# Nanobody design against an Fe-S metabolism associated domain-containing protein

Target sequence: MISEALQDIIQELAEIEDRMERFEFIFDLADDVPELPLEAWSDDNRVKGCQSQAHLEVSLENNRVLLRGGADARLVQGLMGLLALGMHDQPLAVARAMTVDHIKEAGVLNSLTPSRSNGVRTMFDMITQRLEAMSDGE

Starting nanobody, numbered sequentially along the chain: EVQLVESGGGLVQAGGSLGLSCSASGLTFSTYTTGWYRQAPGKQREFVARIGIFGRTEYADTVKGRFTISRDNAKNTVYLQMNSLKPEDTAVYYCSSRNFRREEYWGQGTLVTVSS

The two are predicted to dock like this:
């Protein structure tokens, strides 16, 4: 079962018809995302295959997923916030329940260019791969 | 229907401590930015503390180091722990929560009186 926060937001966003109103929510999320500061950006935490310069760190603490992120575009930072609603400070099982299709159900992908939609999928894939590596290491 | 209910207000001596709670029905604090504001008689309502969706906290300069905001998502409750209270902290304290559509909800307030 995905996080209650993500479930609620998907329903709220799906009822919004206006594309700019959806983007305002995404921009507000960007301000709240736990920051990965510019001096911490490295090749290791760069999202590969994303046209924007985006960086993510994923860790697991007491079986809870922690995300920090930073990007050169505020829209991309806000999209990290959507992923964080489903994954940040969630039990590993809850974070793994999230799929990119949940963001599609909220109408967010319909509002994006193909390049931005691909960026979301690439960020999601990176997080998933990092979480799998942590589980396999133990 | 959204309802925010503050509790924990009362009379306390200067230097003392008091804990406030804000309980909600009709909304879930984990998807809202929630905060505390206060209004002393004859003054404008002022910001005290805020907790964001991902747990980031923010405080007015006048309360930094003395007040702590926290959230318990399981109890759907936001708290304000107030330490080292001063007479200047006397006010009606309001809980306020804002959703992603910028809709604001407010409680009815709880009175905190700090005597010298």
């Amino acid at each position: 079962m995905i996080s209650e926060a993500l479930q609620d937001i998907i329903q709220e966003l799906a009822e919004i018809e206006d594309r700019m109103e959806r983007f305002e929510f995404i921009f507000d999320l960007a301000d709240d995302v736990p920051e990965l500061p510019l001096e911490a950006w490295s090749d290791d935490n760069r999202v590969k295959g994303c046209q924007s310069q985006a960086h993510l760190e994923v860790s697991l603490e007491n079986n809870r997923v922690l995300l920090r992120g930073g990007a050169d575009a505020r829209l991309v930072q806000g999209l990290m916030g959507l992923l964080a609603l489903g994954m940040h400070d969630q039990p590993l099982a809850v974070a793994r329940a999230m799929t990119v299709d949940h963001i599609k159900e909220a109408g967010v992908l319909n509002s994006l260019t193909p390049s931005r939609s691909n960026g979301v999928r690439t960020m999601f894939d990176m997080i998933t791969q990092r979480l799998e590596a942590m589980s396999d290491g133990e | 229907e959204v309802q925010l209910v503050e509790s924990g207000g009362g009379l306390v001596q200067a230097g003392g401590s008091l804990g406030l709670s804000c309980s909600a029905s009709g909304l879930t604090f984990s998807t809202y930015t929630t905060g505390w504001y206060r209004q002393a008689p004859g003054k404008q309502r002022e910001f005290v503390a805020r907790i964001g969706i991902f747990g980031r906290t923010e405080y007015a300069d006048t309360v930094k180091g003395r007040f702590t905001i926290s959230r318990d998502n399981a109890k759907n409750t936001v708290y304000l722990q107030m330490n080292s209270l001063k007479p200047e902290d006397t006010a009606v304290y309001y809980c306020s929560s804002r959703n992603f559509r910028r809709e604001e909800y407010w409680g009815q307030g709880t009175l905190v009186t700090v005597s010298s």

All structures and outcomes here were computed rather than measured, with effects on binding inferred from how well the predicted complexes scored.

## CDR1 and CDR2

Round 1 tested T31→S + G52→A + I53→V, which underperformed the starting design in silico. Neither sequence could be placed reliably on the target, so contacts offered no explanation. The start remained the baseline.

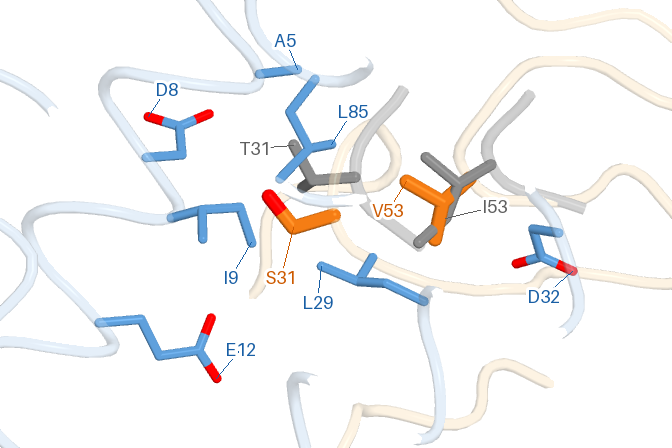
T31→S and I53→V near target A5, I9, L29 and D32, with old side chains in gray, new ones in orange and target residues in blue. Only one of the repeated predictions is pictured each time, with dashes for its possible hydrogen bonds; the text goes by what most predictions agree on, which may be fewer bonds.

In round 2, F54→Y + R56→V came out behind in the prediction. These CDR2 mutations added a hydroxyl and removed a positive charge, but the binding position stayed uncertain and the cause could not be traced. Both were dropped.

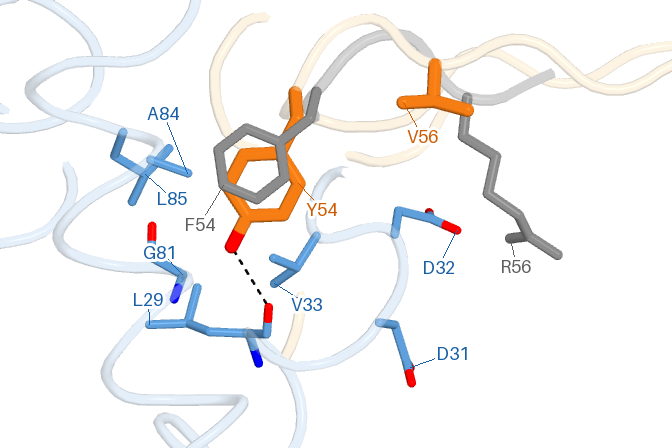
F54→Y and R56→V with target L29, D32, V33, A84 and L85.

T28→H + T31→Y, in round 3, was favored by the calculation and became the baseline. A credible complex now appeared, with binder H28 against target A5 and binder Y31 lying across target A5, L6, I9 and L85. The larger CDR1 side chains may have covered this nonpolar, helical patch better than the threonines could, though neither mutation was tested alone.

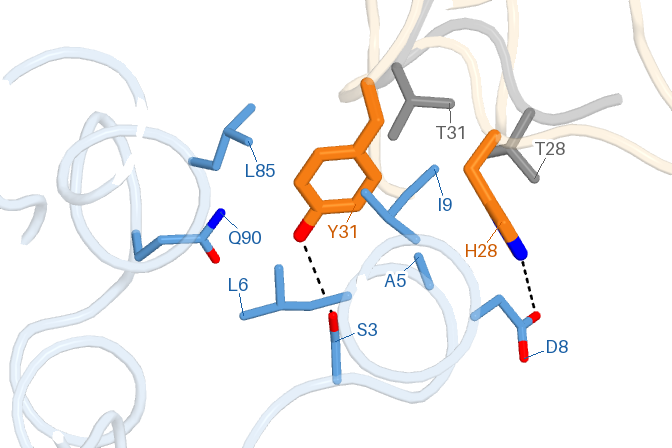
T31→Y and T28→H with target A5, L6, I9 and L85.

Round 4 brought Y31→L + Y32→R, which underperformed in silico and was set aside. The leucine touched target A5 and D8 but missed L6, I9 and L85. Binder Y32 had hydrogen-bonded to target E12, whereas the arginine found no stable partner. Binder H28 and F100 also lost touch with target A5 and L13, respectively, suggesting a looser fit overall.

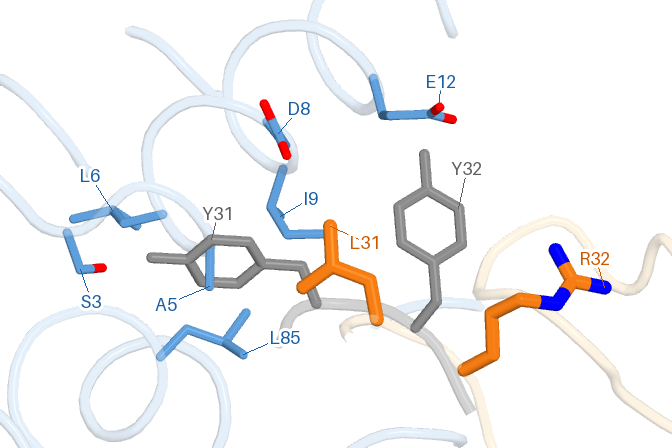
Y31→L and Y32→R with target A5, L6, D8, I9, E12 and L85.

The calculation strongly disfavored Y31→T + I53→R in round 5, and the baseline stood. The pair removed the ring covering target A5, L6, I9 and L85 and put a charge at binder position 53, whose backbone had hydrogen-bonded to target D32. No reliable complex remained, and either mutation could have been responsible.

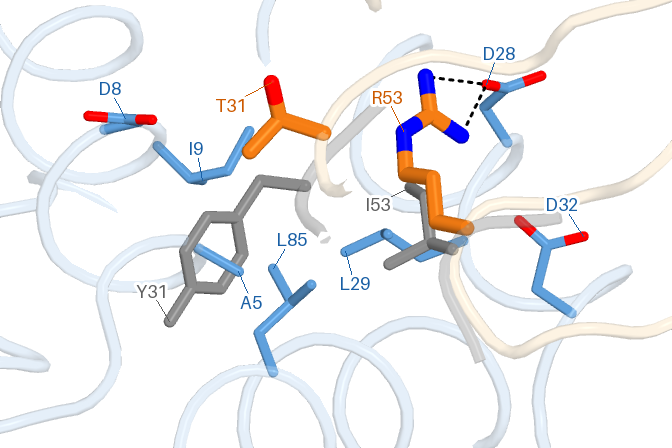
Y31→T and I53→R with target A5, I9, L29, D32 and L85.

## CDR3 and its neighboring loops

With Y32→W + R102→I, round 6 came out behind in the prediction and was discarded. Binder Y32 had donated a hydrogen bond to target E12, and binder R102 had formed a salt bridge with target D28. Giving up both polar links may explain why the placement became uncertain.

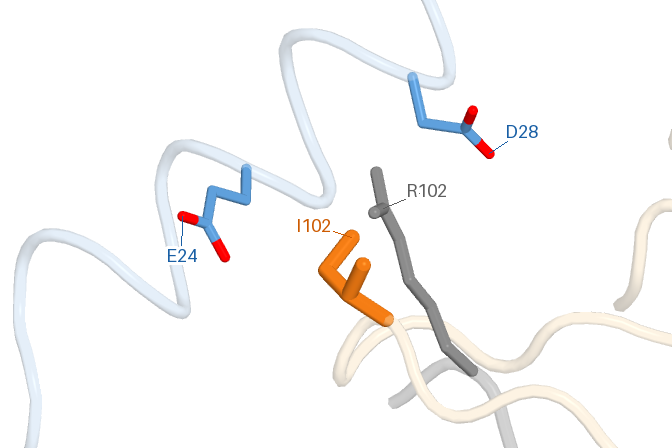
R102→I with target E24 and D28.

Round 7, H28→Y + R101→S, underperformed by a wide margin in silico and was not kept. The histidine had rested on target A5, and the arginine had paired with target E21. Serine is too short and too neutral to replace such a salt bridge, a plausible but untested reason for the loss of a dependable pose.

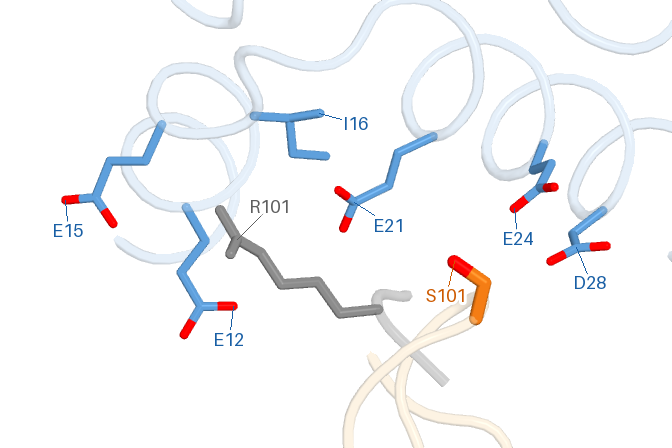
R101→S, with the variant laid onto the earlier design's pose, near target E15, I16 and E21.

Y32→S + I53→V came out about level with the baseline in round 8 and did not replace it. The serine lost the hydrogen bond to target E12, while the valine kept the backbone bond to target D32. Binder R101 picked up a salt bridge with target E12, perhaps compensating. In CDR1, Y31 traded target L6 and L85 for D8, and H28 left target A5.

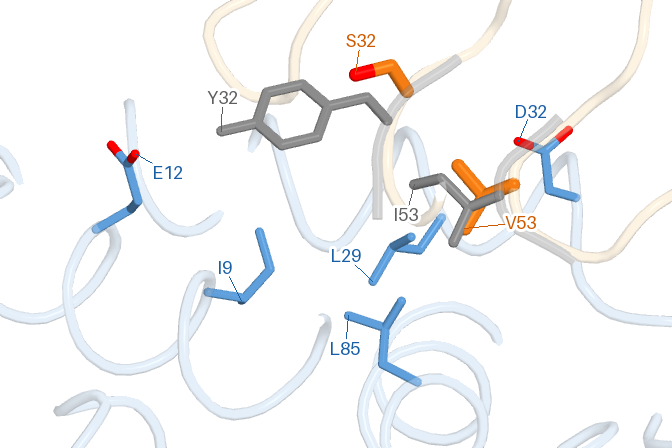
I53→V and Y32→S with target I9, E12, L29 and D32.

In round 9, G52→R + F100→V outperformed the baseline in silico, and both mutations were carried forward. The glycine had only grazed target D32, but the arginine lay against it and formed a salt bridge. Binder R56 joined in, although the backbone bond from binder I53 was lost. The valine kept the phenylalanine's contacts with target E12, L13 and F25 and exchanged I16 for I9, while binder R101 reached target I16 and binder R102 reached target E24. Better charge pairing and a more compact CDR3 side chain could each have helped.

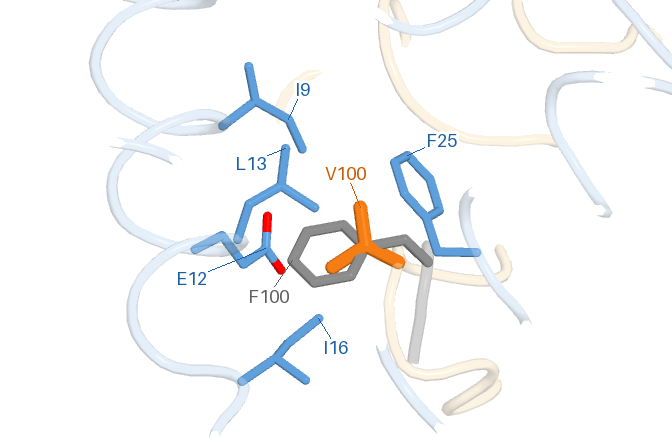
F100→V with target I9, E12, L13, I16 and F25.

Round 10 repeated Y31→L + Y32→R, which this time came out ahead in the prediction and became the baseline. The leucine retained target A5, L6 and L85, and the arginine replaced the hydrogen bond to target E12 with a salt bridge. The backbone of binder V100 also bonded to target E12. Binder H28 gained target E4 and binder I53 gained target L29, while binder R102 left target E24.

The only differences from round 4 were binder R52 and V100. The value of this CDR1 pair therefore seemed to depend on how the other loops sat.

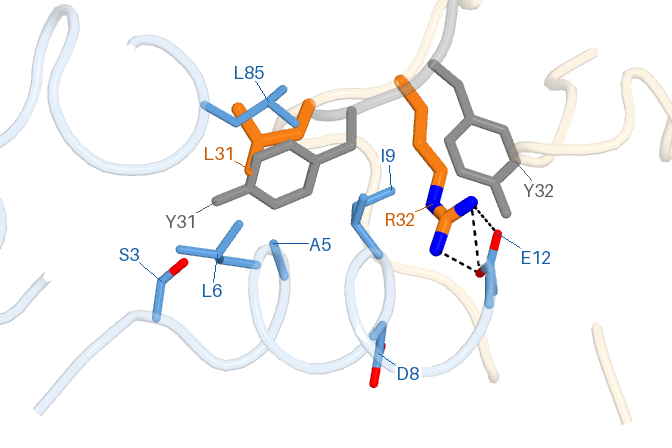
Y31→L and Y32→R with target A5, L6, I9, E12 and L85.

## The helical surface around target F25, D28 and D32

The calculation favored S30→A + I53→Y + R102→M in round 11, and all three entered the baseline. Binder position 30 only brushed target A5, before and after. Where the isoleucine had touched target L29, the tyrosine spread over F25, D28, L29 and D32, hydrogen-bonding to D28 and, through its backbone, to D32. A ring with a polar tip plausibly suited this mix of nonpolar and acidic residues.

The methionine gave up the salt bridge to target D28 and settled against F25 and D28. Binder R52 and R98 took over the charge pairing, with R52 also bonding to the backbone of target D28. Binder R56 lost a hydrogen bond to the backbone of target D31.

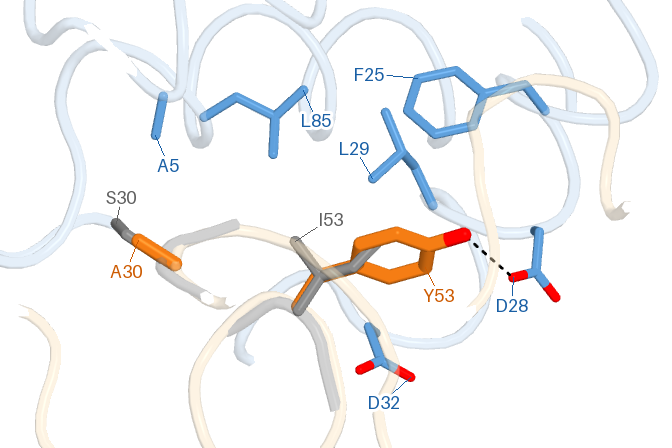
I53→Y and S30→A with target A5, F25, D28, L29 and D32.

Y53→R + N99→L fell far behind in the prediction in round 12 and was dropped. The model no longer placed the nanobody with confidence. Binder N99 had been only marginally in contact with target E12, so losing the tyrosine's packing and hydrogen bonds seemed the likelier cause.

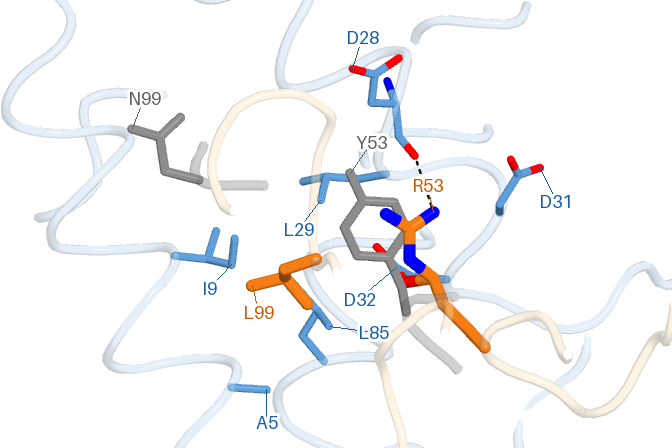
Y53→R and N99→L with target D28, L29, D32 and L85.

In round 13, V100→L + M102→G was heavily disfavored by the calculation, leaving the baseline unchanged. The leucine reproduced the valine's contacts, including the backbone bond to target E12, but the glycine left the methionine's place on target F25 and D28 empty. Binder R98 also lost its salt bridge to target D28, though binder R56 regained the backbone of target D31. The contacts pointed toward the glycine, which may also have made CDR3 more flexible.

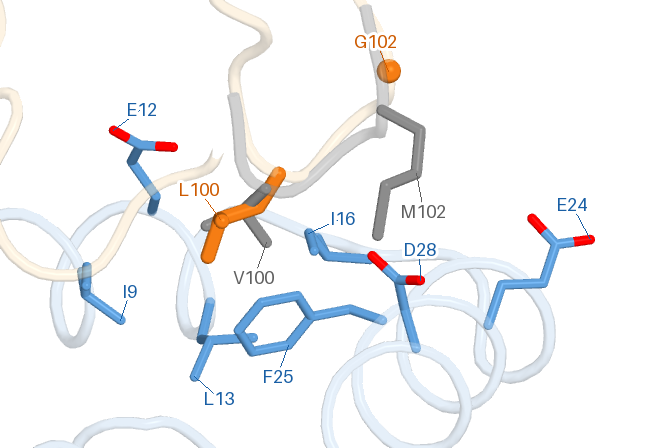
V100→L and M102→G with target I9, E12, L13, F25 and D28.

Round 14 tried R32→S + R98→H, which underperformed in silico and was not adopted. The salt bridges to target E12 and D28 both disappeared, probably because the replacements were shorter and largely uncharged. Binder H28, L31 and R52 also lost contacts with target E4, L6 and the D28 backbone, respectively. A new contact between binder M102 and target E24 apparently did not make up for this.

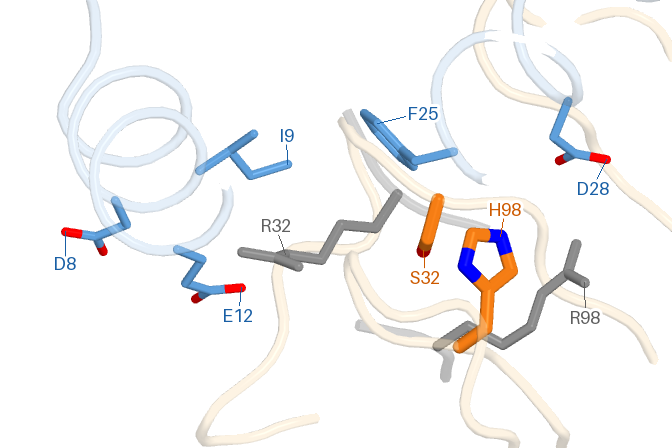
R32→S and R98→H with target E12, F25 and D28.

## Binder positions 31 and 52–54

L31→F + R101→W came out far behind in the prediction in round 15 and was discarded. The nanobody shifted, carrying its residue 31 from the target's A5, L6, I9 and L85 patch to E24, F25 and D28. Binder R101 had engaged target I16, E21 and the E15 backbone, whereas the tryptophan landed on D32, A84 and L85. Binder R32 and R52 lost their salt bridges to target E12 and D28. Since tyrosine had fitted at position 31 earlier, ring size alone seemed an unlikely explanation.

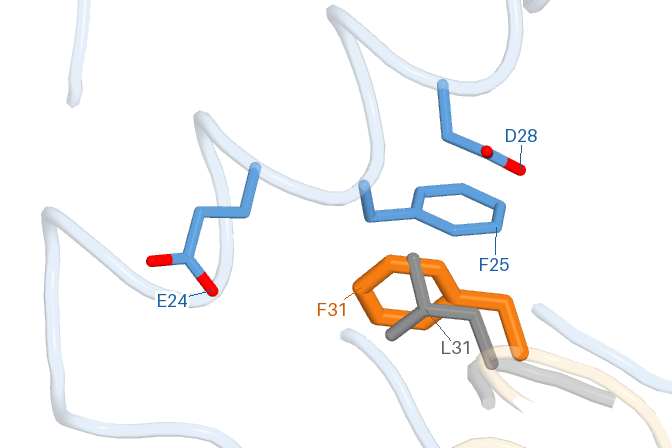
L31→F, with the old binder laid onto the new pose, near target E24, F25 and D28.

In round 16, L31→K + F54→I underperformed sharply in silico, and the baseline stayed. The nanobody docked differently, with the lysine leaving the nonpolar patch to pair with target D28. Binder F54 had nestled among target L29, D32, V33, P34, G81, A84, L85 and H88, but the isoleucine ended up on I16 and F25. Altering two hydrophobic anchors at once probably undid the original orientation.

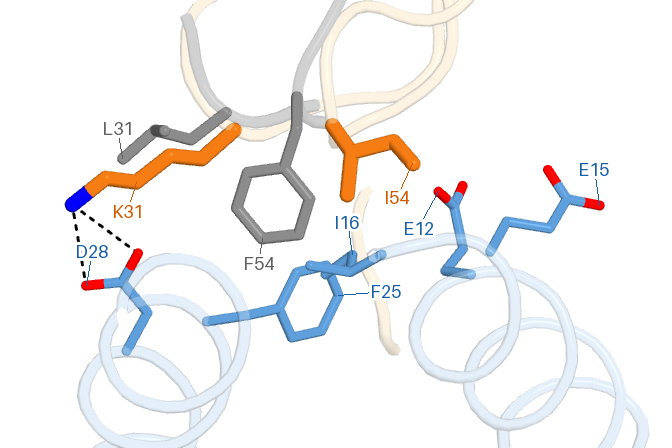
F54→I and L31→K, with the old binder laid onto the new pose, near target I16, F25 and D28.

The calculation strongly disfavored R52→Y + F54→I in round 17, so neither was retained. No trustworthy pose emerged. Tyrosine could not supply the arginine's salt bridges to target D28 and D32, and isoleucine presumably filled the phenylalanine's site less well.

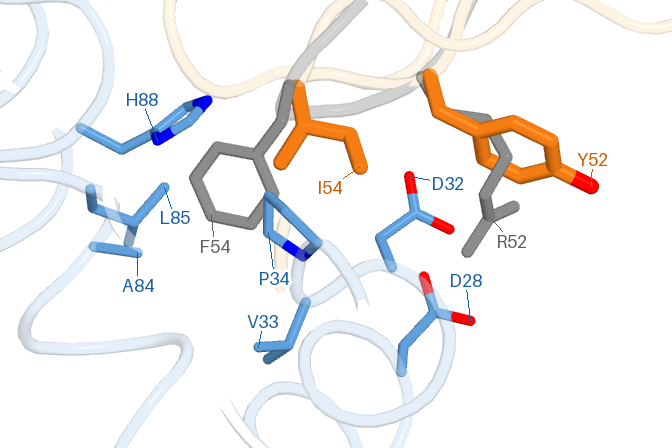
F54→I and R52→Y, with the variant laid onto the earlier design's pose, near target D28, D32, V33, A84 and L85.

Round 18, Y53→R + N99→D, finished well behind the baseline in the prediction and was dropped, its placement unresolved. It removed the tyrosine's contacts with target F25, D28, L29 and D32 and put a negative charge near target E12. Every variant with arginine at binder position 53 fared much worse, suggesting that the site tolerated it poorly despite the nearby acids, although it was never tested alone.

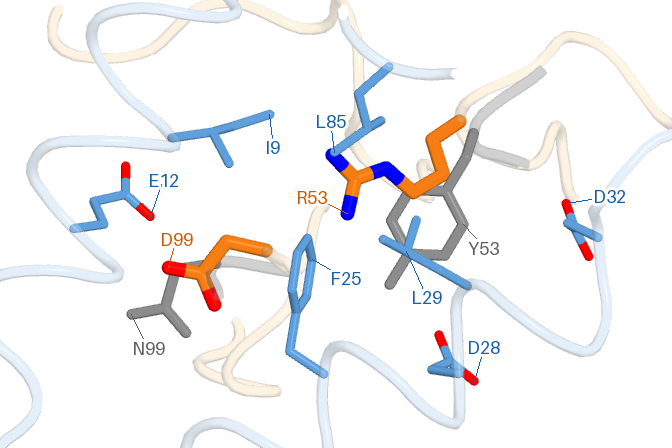
Y53→R and N99→D, with the variant laid onto the earlier design's pose, near target E12, F25, D28, L29 and D32.

## The whole interface

The best design came from round 11. It far outperformed the start in silico and had a confidently predicted interface. Relative to the start, it carried T28→H + S30→A + T31→L + Y32→R + G52→R + I53→Y + F100→V + R102→M.

Final sequence: EVQLVESGGGLVQAGGSLGLSCSASGLHFALRTTGWYRQAPGKQREFVARIRYFGRTEYADTVKGRFTISRDNAKNTVYLQMNSLKPEDTAVYYCSSRNVRMEEYWGQGTLVTVSS

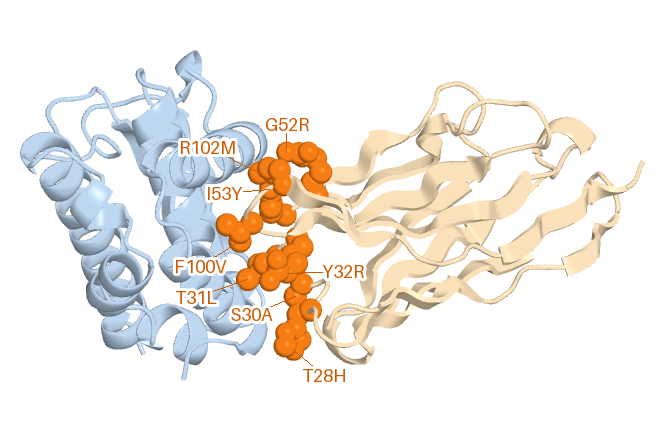
The whole final complex, with the target in pale blue, the binder in pale orange and side chains that differ from the start as orange spheres.

The predictions favored hydrophobic anchors surrounded by arginines that met the target's acids. Binder L31 covered target A5, L6, I9 and L85, with binder H28 alongside, hydrogen-bonded to target D8. The aromatic binder F54 occupied the site lined by target L29, V33, P34, A84, L85 and H88. Around target F25, the favored binder residues were a compact V100, a flexible, nonpolar M102 and Y53, which could both pack and hydrogen-bond.

Long, positively charged side chains suited the acidic positions. Binder R32 paired with target E12, binder R101 with target E21, binder R52 and R98 with target D28, and binder R52 and R56 with target D32.

The calculation disfavored variants with a charge at binder position 31 or 53, isoleucine at 54 or glycine at 102, as well as those that removed an arginine's salt bridge with nothing to take its place. All of these mutations came in combination with others, so each is a likely liability rather than an isolated cause.